A Nanobody Against a Helical Face of Cas2

A tyrosine stood on one helix of the target, offering a broad aromatic ring and a hydroxyl group amid methionine, leucine and acidic neighbors. The target was the CRISPR-associated endoribonuclease Cas2 from an unclassified Cenarchaeum, and the binder was a nanobody of 120 residues. All structures and outcomes described here came from computation, and however plausible, none was measured.

Target sequence: MRNRYIVCYDVADPKRLHKTYKKMNGYGDPVQYSVFQCELSDMELLYMQDDLNGILNLQEDRVLIVNTGPSGNDISKHISTIGAPLKSRGDSAIII

Starting nanobody: QVQLQESGGGLVQPGGSLRLSCAASGSIFSIRAIGWYRQAPGKQREQVATILKTGSTYYADSVKGRFTISRDNAKNTVYLQMNSLKPEDTAVYYCNATSGEGPRPTSESWGQGTQVTVSS

Predicted structure:
Amino acid sequence: MRNRYIVCYDVADPKRLHKTYKKMNGYGDPVQYSVFQCELSDMELLYMQDDLNGILNLQEDRVLIVNTGPSGNDISKHISTIGAPLKSRGDSAIII
Amino acid sequence: QVQLQESGGGLVQPGGSLRLSCAASGSIFSIRAIGWYRQAPGKQREQVATILKTGSTYYADSVKGRFTISRDNAKNTVYLQMNSLKPEDTAVYYCNATSGEGPRPTSESWGQGTQVTVSS
Repeated sequence: MRNRYIVCYDVADPKRLHKTYKKMNGYGDPVQYSVFQCELSDMELLYMQDDLNGILNLQEDRVLIVNTGPSGNDISKHISTIGAPLKSRGDSAIII
Repeated sequence: QVQLQESGGGLVQPGGSLRLSCAASGSIFSIRAIGWYRQAPGKQREQVATILKTGSTYYADSVKGRFTISRDNAKNTVYLQMNSLKPEDTAVYYCNATSGEGPRPTSESWGQGTQVTVSS
């Protein structure tokens, strides 16, 4: 089973920030700066957390991981946006 | 190339315990995760428990609280302690090792499997 996650990070060091961005592109798609949407199984989530622990300074950096439920769920009623539209993913709109 | 050798399977009565071992050898430096899968007759193989190089663990809901995965780094061996065994736990248990960064492993190795049978 795969869930959809919103992943937000706040990384103090520019070099670690760049590494975090590159790593996150392997797991999901950027929604805006330092915010990703990911569709992950439980094992993929564990791998992502493991990878991030290897990059981050756990005293200075933080990552918020929000589980929005199964990937098939429609959560659009819980999402509002202001300004430019969120990025498109391939031929599908990003649900979040 | 990683080789995996399982041991510790057998016949046990309901409520009993077994400890499975998975010894890894070969190109073990790149192993990221070692874990256990099981396959009952006529069913798809399912993940049971996994331990990462960092020590993080995963358990399937059906085994949480009953099974414990652990690792002895000096022996390159992963253990699955199985307590409170039920007939539903009857399956061939396979050790699996994966390598690589990110969500897509670069390689995957399987053991030969060890039979666990829970029956009165």

Residues were numbered sequentially along each chain, without an antibody numbering scheme. The tyrosine was the target's Tyr47. The nanobody met it with Arg32 and Ala33 of its first binding loop (CDR1), Leu52 of CDR2 and Thr98 of CDR3. Framework residue Gln47 and CDR2 lay against the target's Met43, while CDR3 reached its Lys23, Gly26 and Tyr27. Each candidate carried one or more replacements in the nanobody and was compared with the parent sequence, the best design up to that point.

The first candidate changed Ser56 to Phe in CDR2, where the serine had only grazed the target's Leu46. Predicted affinity was essentially unchanged, and the parent sequence was kept. The ring rested against the target's Leu46, Gln49, Asp50 and Asn53. This mostly polar patch apparently had room for an aromatic group but little to reward it.

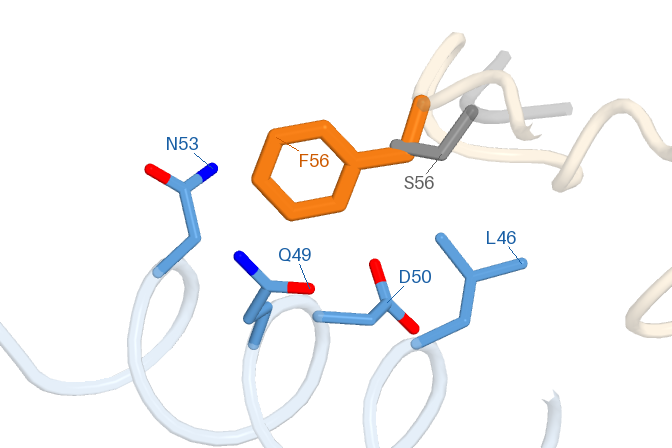
Ser56 to Phe is shown beside the target's Leu46, Gln49, Asp50 and Asn53, with the old side chain gray, the new one orange and target residues blue. Dashes in these pictures mark polar contacts in a single prediction; some don't hold up in repeat predictions, and the text doesn't count them.

The next candidate combined Arg32 to Tyr, Leu52 to Phe, Ser56 to Val and Tyr58 to Asn. Arg32 had lain against the target's Tyr47, hydrogen-bonded to its backbone and formed salt bridges with Asp50 and Asp51. Leu52 had touched the target's Leu46, Tyr47 and Asp50, Ser56 had brushed Leu46, and Tyr58 had covered Asp42 and Met43. The candidate came out far behind in the prediction, with no reliable binding arrangement. Lost charge pairing and altered packing were both possible causes.

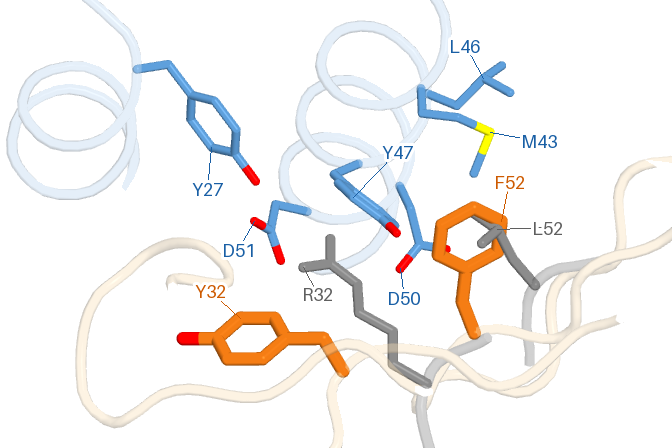
Leu52 to Phe and Arg32 to Tyr are shown with the target's Leu46, Tyr47, Asp50 and Asp51.

Another set comprised Ala33 to Ser, Thr54 to Ser, Thr98 to Glu and Pro103 to Thr. On the target, Ala33 had touched Tyr47, Thr54 and Thr98 had hydrogen-bonded to Asp50 and Tyr47 respectively, and Pro103 had rested on Gly26, Tyr27 and Glu44. Predicted affinity was higher, and this candidate became the parent sequence.

Ser33 and Glu98 each hydrogen-bonded to Tyr47 and lay against it, and Ser54 bonded to Asp50 through both side chain and backbone. Thr103 stayed against Tyr27 and Glu44 and added a backbone-to-backbone hydrogen bond with Gly26, plausibly because threonine has the amide hydrogen that proline lacks. The new bonds may have outweighed the loss of Arg32's salt bridges and backbone bond, although no single replacement could be credited.

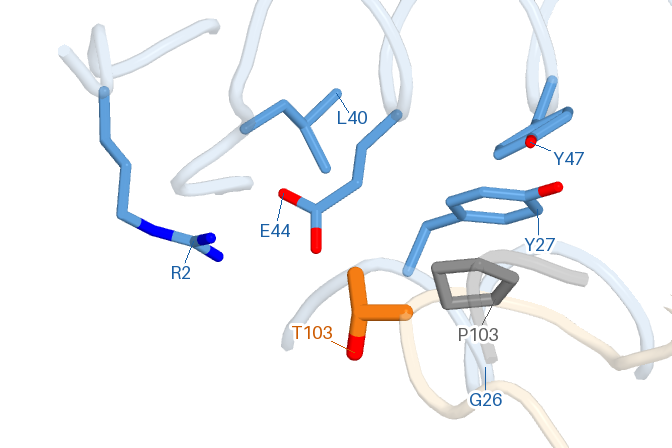
Pro103 to Thr is shown with the target's Gly26, Tyr27 and Glu44.

Leu52 to Ile, Ser54 to Asn, Tyr58 to Leu and Gly102 to Lys were then tried together. Leu52 had spanned the target's Leu46, Tyr47 and Asp50, Ser54 had bonded to Asp50, Tyr58 had covered Met43 and Leu46, and Gly102 had skimmed Gly26 and Tyr27. This candidate fell behind in the prediction. Ile52 no longer reached Asp50, Asn54 bonded to it without the backbone's help, Leu58 lay on Asp42 and Met43, and Lys102 found no lasting partner. Arg32 regained its salt bridge to Asp51, but Thr103 lost its bond to Gly26 and Glu98 its packing on Tyr47, suggesting a generally looser fit.

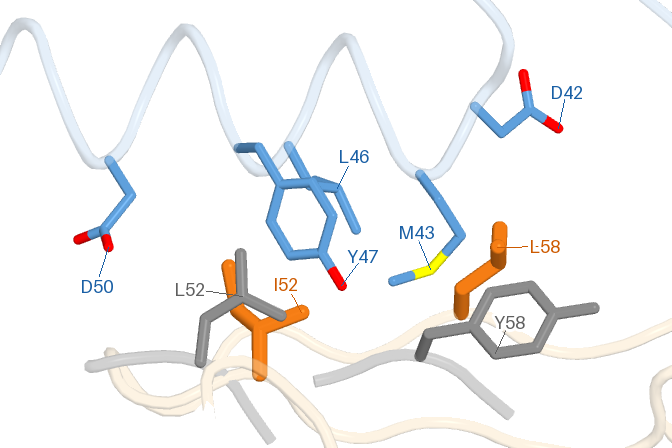
Leu52 to Ile and Tyr58 to Leu are shown with the target's Asp42, Met43, Leu46, Tyr47 and Asp50.

A single replacement, Leu52 to Arg, altered the side chain lying across the target's Leu46, Tyr47 and Asp50. Predicted affinity was far lower, and the complex could not be modelled with confidence. Despite the nearby aspartate, a long, charged side chain probably suited this largely nonpolar spot poorly.

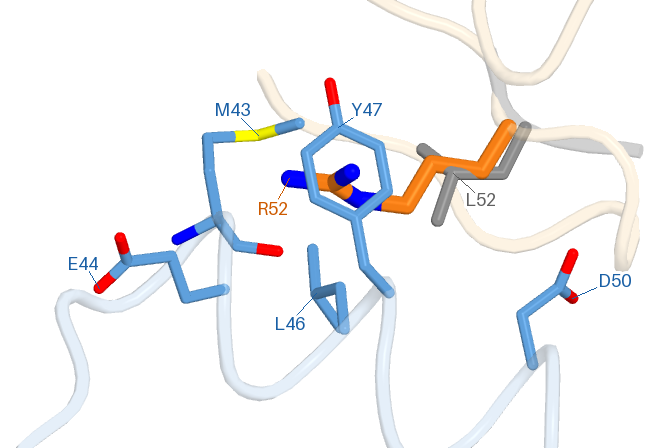
Leu52 to Arg, laid onto the earlier design's pose, is shown with the target's Leu46, Tyr47 and Asp50.

The following candidate carried Thr50 to Trp, Leu52 to Ile, Lys53 to Asn and Glu98 to Asp. Thr50 had touched the target's Met43, Leu52 had held its place by Leu46, Tyr47 and Asp50, Lys53 had just reached Asp50, and Glu98 had bonded to Tyr47. The prediction put it far behind and gave no dependable placement. Ile52 had appeared earlier in a defined complex, so suspicion fell also on the bulk of tryptophan or the shorter reach of aspartate.

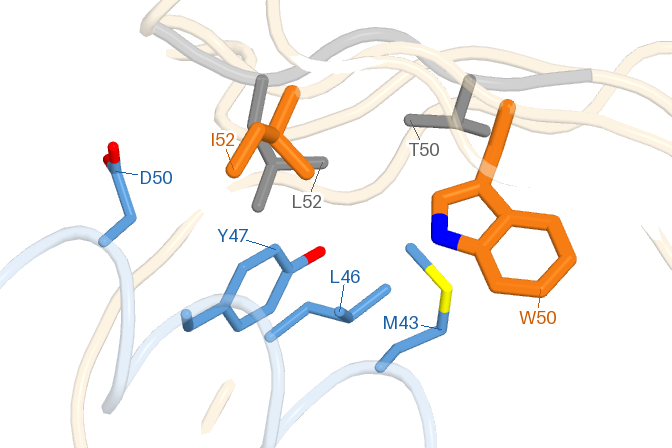
Leu52 to Ile and Thr50 to Trp are shown with the target's Met43, Leu46, Tyr47 and Asp50.

Leu52 to Gln and Ser54 to Arg were next joined with Gly102 to Ala and Thr103 to Ser. The first pair had contacted the target around Tyr47 and Asp50, and the second had lain by Gly26 and Tyr27, with Thr103 bonded to the Gly26 backbone. Predicted affinity dropped sharply, and the nanobody's position was uncertain. With both CDR2 and CDR3 altered, the cause could not be localized.

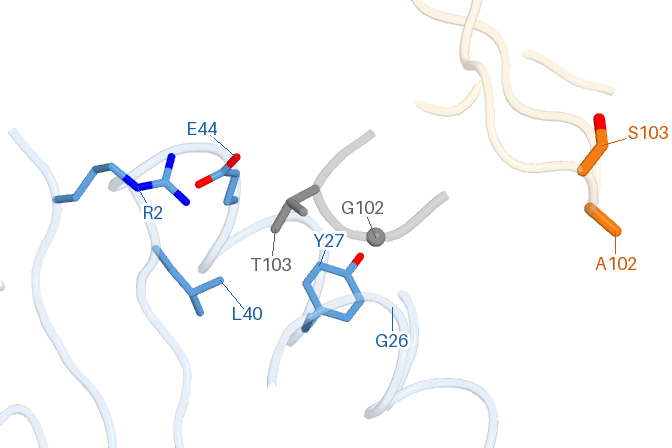
Thr103 to Ser and Gly102 to Ala, laid onto the earlier design's pose, are shown with the target's Gly26, Tyr27 and Glu44.

Ser99 to Asp changed a CDR3 residue that had made no persistent contact with the target. The candidate came out ahead in the prediction and became the parent sequence. Asp99 made no such contact either, and Glu98 lost its packing against the target's Tyr47 while keeping the hydrogen bond. The contacts did not explain the gain, though an effect on loop shape was possible.

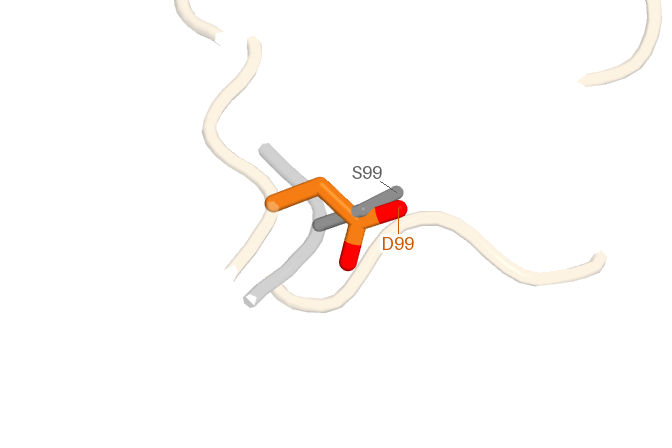
Ser99 to Asp is shown, with no target residue close enough to be drawn.

The next candidate combined Ser56 to Gly and Arg104 to Phe with two reversions, Glu98 to Thr and Thr103 to Pro. Ser56 had grazed the target's Asp50, Glu98 and Thr103 had bonded to Tyr47 and Gly26, and Arg104 had lacked a stable partner. Predicted affinity was much lower. Gly56 and Thr98 only brushed Leu46 and Tyr47 respectively, Pro103 rested on Gly26 and Tyr27 without the backbone bond, and Phe104 stayed clear. Ser33 lost its packing on Tyr47, and Tyr58 on Leu46. Arg32 recovered its original salt bridges and backbone bond, which apparently could not make up for the other changes.

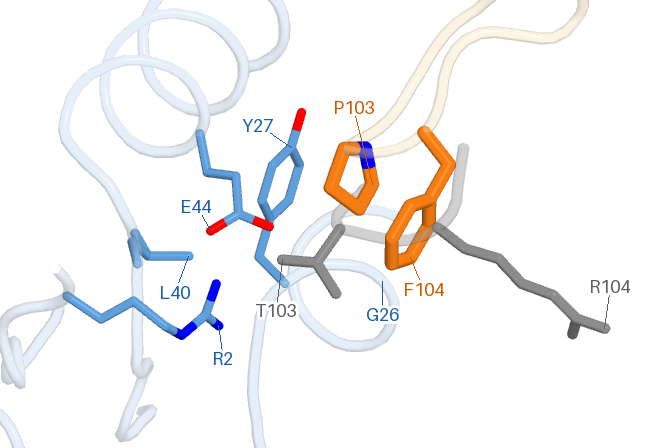
Thr103 to Pro and Arg104 to Phe are shown with the target's Gly26, Tyr27 and Glu44.

Leu52 to Tyr placed an aromatic residue where leucine had met the target's Leu46, Tyr47 and Asp50. It came out well behind in the prediction, by a large margin, and yielded no trustworthy complex. Taken with the arginine result, this suggested that the position needed leucine's size and shape as well as its nonpolar character.

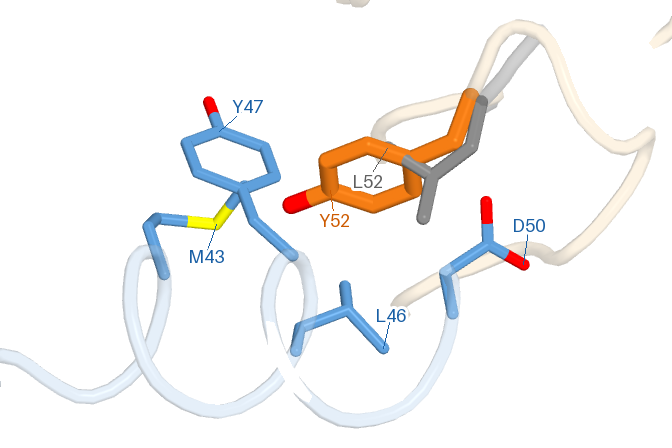
Leu52 to Tyr, laid onto the earlier design's pose, is shown with the target's Leu46, Tyr47 and Asp50.

Arg32 to Lys was paired with Ser56 to Arg. Arg32 had by then been resting on the target's Tyr47, and Ser56 had only skimmed Asp50. Predicted affinity was far lower, with no settled binding geometry. Lysine kept the charge but lacked the flat guanidinium group that can lie against a ring, which may have mattered, although Arg56 could equally have been responsible.

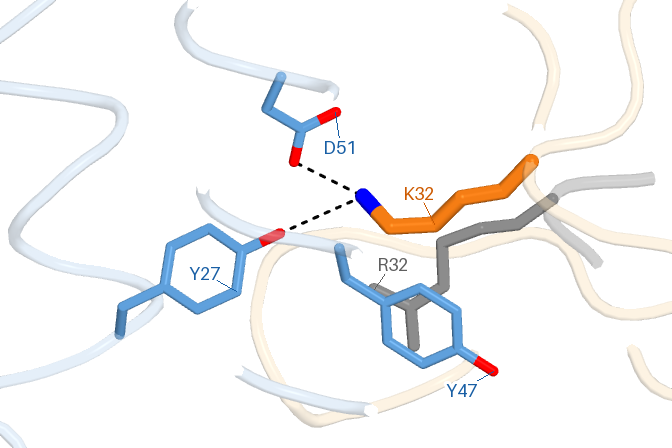
Arg32 to Lys is shown with the target's Tyr27, Tyr47 and Asp51.

Arg32 to Ser and Ser54 to Lys altered a residue lying on the target's Tyr47 and another hydrogen-bonded to Asp50. The pair came out far behind in the prediction, and the modelled docking was unreliable. Serine was probably too short to cover the tyrosine, and lysine may have been too long for the close approach to Asp50.

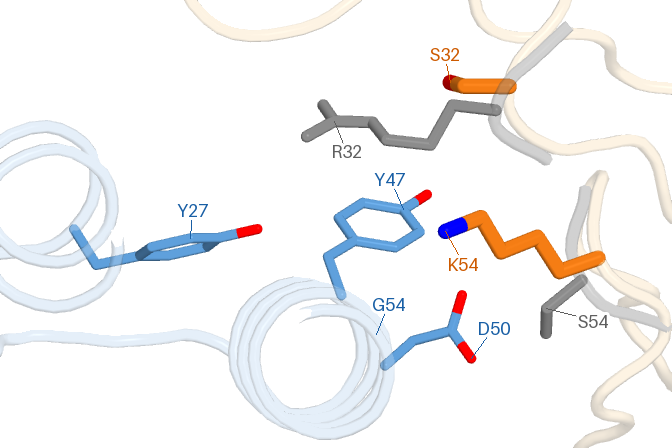
Ser54 to Lys and Arg32 to Ser, laid onto the earlier design's pose, are shown with the target's Tyr47 and Asp50.

Gly102 to Leu added a side chain where CDR3 had passed lightly over the target's Gly26 and Tyr27. Predicted affinity fell steeply, and no credible complex emerged. The loop may have needed glycine's small size or backbone freedom. The earlier candidate with Lys102 had kept a defined position, perhaps because lysine could bend away, but it too had trailed.

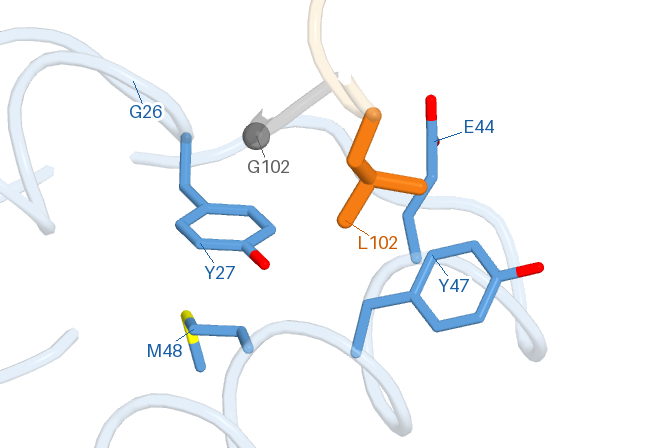
Gly102 to Leu is shown with the target's Gly26, Tyr27, Glu44 and Tyr47.

Tyr58 to Ser was tested with Thr103 to Phe. Tyr58 had covered the target's Met43 and Leu46, while Thr103 had bonded to Gly26 and touched Tyr27 and Glu44. The prediction placed this candidate far behind and left its orientation unresolved. Removing one ring could have uncovered a nonpolar patch, and adding the other could have crowded CDR3.

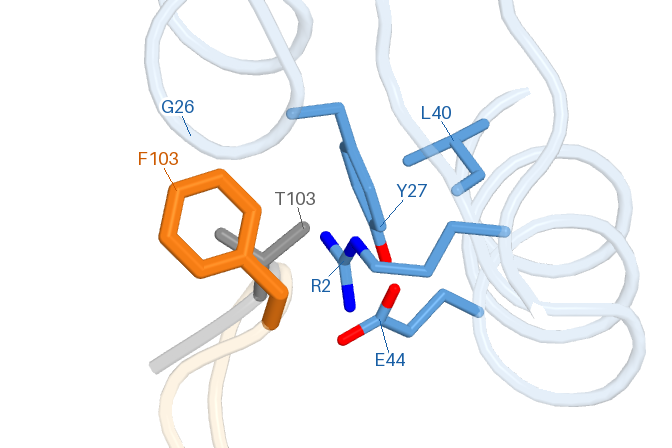
Thr103 to Phe is shown with the target's Gly26, Tyr27 and Glu44.

Glu101 to Tyr replaced a CDR3 carboxylate that had formed a salt bridge with the target's Lys23 but also sat near the like-charged Asp51. Predicted affinity was lower. Tyr101 hydrogen-bonded to the backbone of the target's Lys22 and lay against Gly26, while Tyr58 lost contact with Met43. The salt bridge seemed to be worth more than the new contacts and any relief of repulsion.

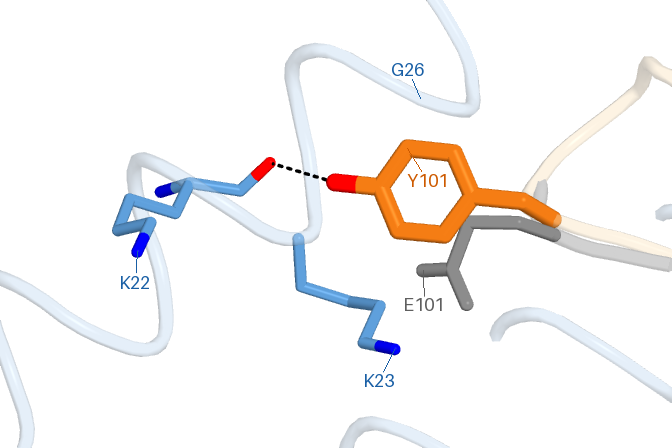
Glu101 to Tyr is shown with the target's Lys22, Lys23 and Gly26.

Lys53 to Arg in CDR2 was combined with Pro105 to Ile in CDR3, neither old residue having kept lasting contact with the target. This candidate came out ahead in the prediction, and both replacements were retained. The new side chains also made no sustained contact, so the interface offered no explanation, and their separate effects were unknown.

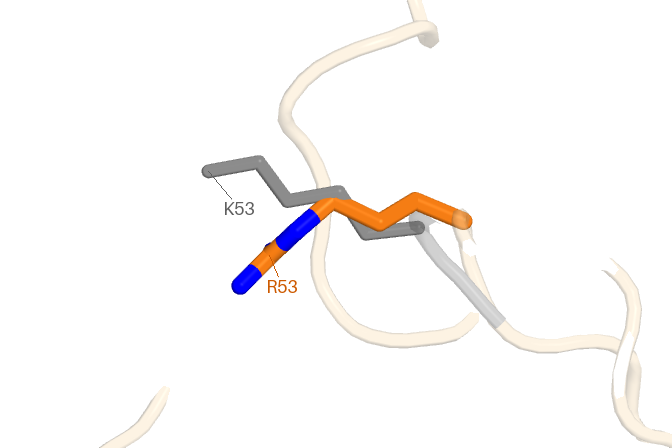
Lys53 to Arg is shown, with no target residue close enough to be drawn.

That candidate was the best overall, with a confidently modelled interface and a predicted affinity far higher than at the start. It carried Ala33 to Ser, Lys53 to Arg, Thr54 to Ser, Thr98 to Glu, Ser99 to Asp, Pro103 to Thr and Pro105 to Ile.

Final nanobody: QVQLQESGGGLVQPGGSLRLSCAASGSIFSIRSIGWYRQAPGKQREQVATILRSGSTYYADSVKGRFTISRDNAKNTVYLQMNSLKPEDTAVYYCNAEDGEGTRITSESWGQGTQVTVSS

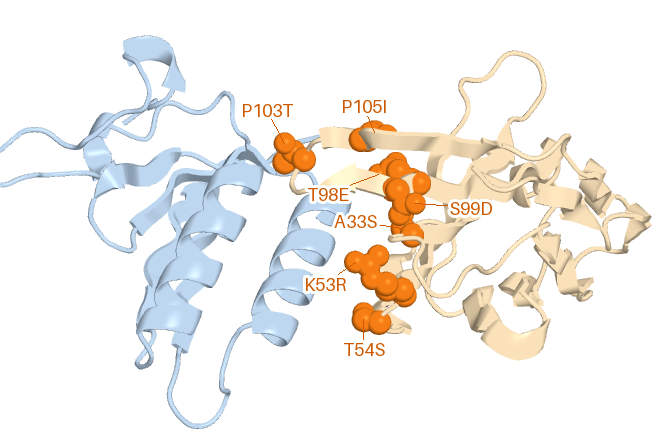
The whole final complex is shown with the target pale blue, the nanobody pale orange and side chains that differ from the start as orange spheres.

The predictions favored a binder that surrounded the target's Tyr47, with Arg32 and Leu52 lying against it and Ser33 and Glu98 supplying hydrogen bonds. Beside this center, the target's Asp50 took hydrogen bonds from the small hydroxyl side chains of Ser54 and Ser56, and its Met43 was covered by Thr50 and Tyr58. In CDR3, the favored pattern was an acidic residue at 101 to pair with the target's Lys23, glycine at 102, and a modest side chain at 103 with a backbone amide free to bond to the target's Gly26. Asp99, Arg53 and Ile105 accompanied gains without steady target contact.

The clearest things to avoid, each shown by a single replacement, were arginine or tyrosine at 52, leucine at 102 and tyrosine in place of the acid at 101. Replacing Arg32 or Tyr58, or putting long basic residues at 54 or 56, was disfavored only in combinations. Overall, the predictions favored close-fitting side chains and well-placed hydrogen bonds over added bulk or extra positive charge aimed at the target's aspartates.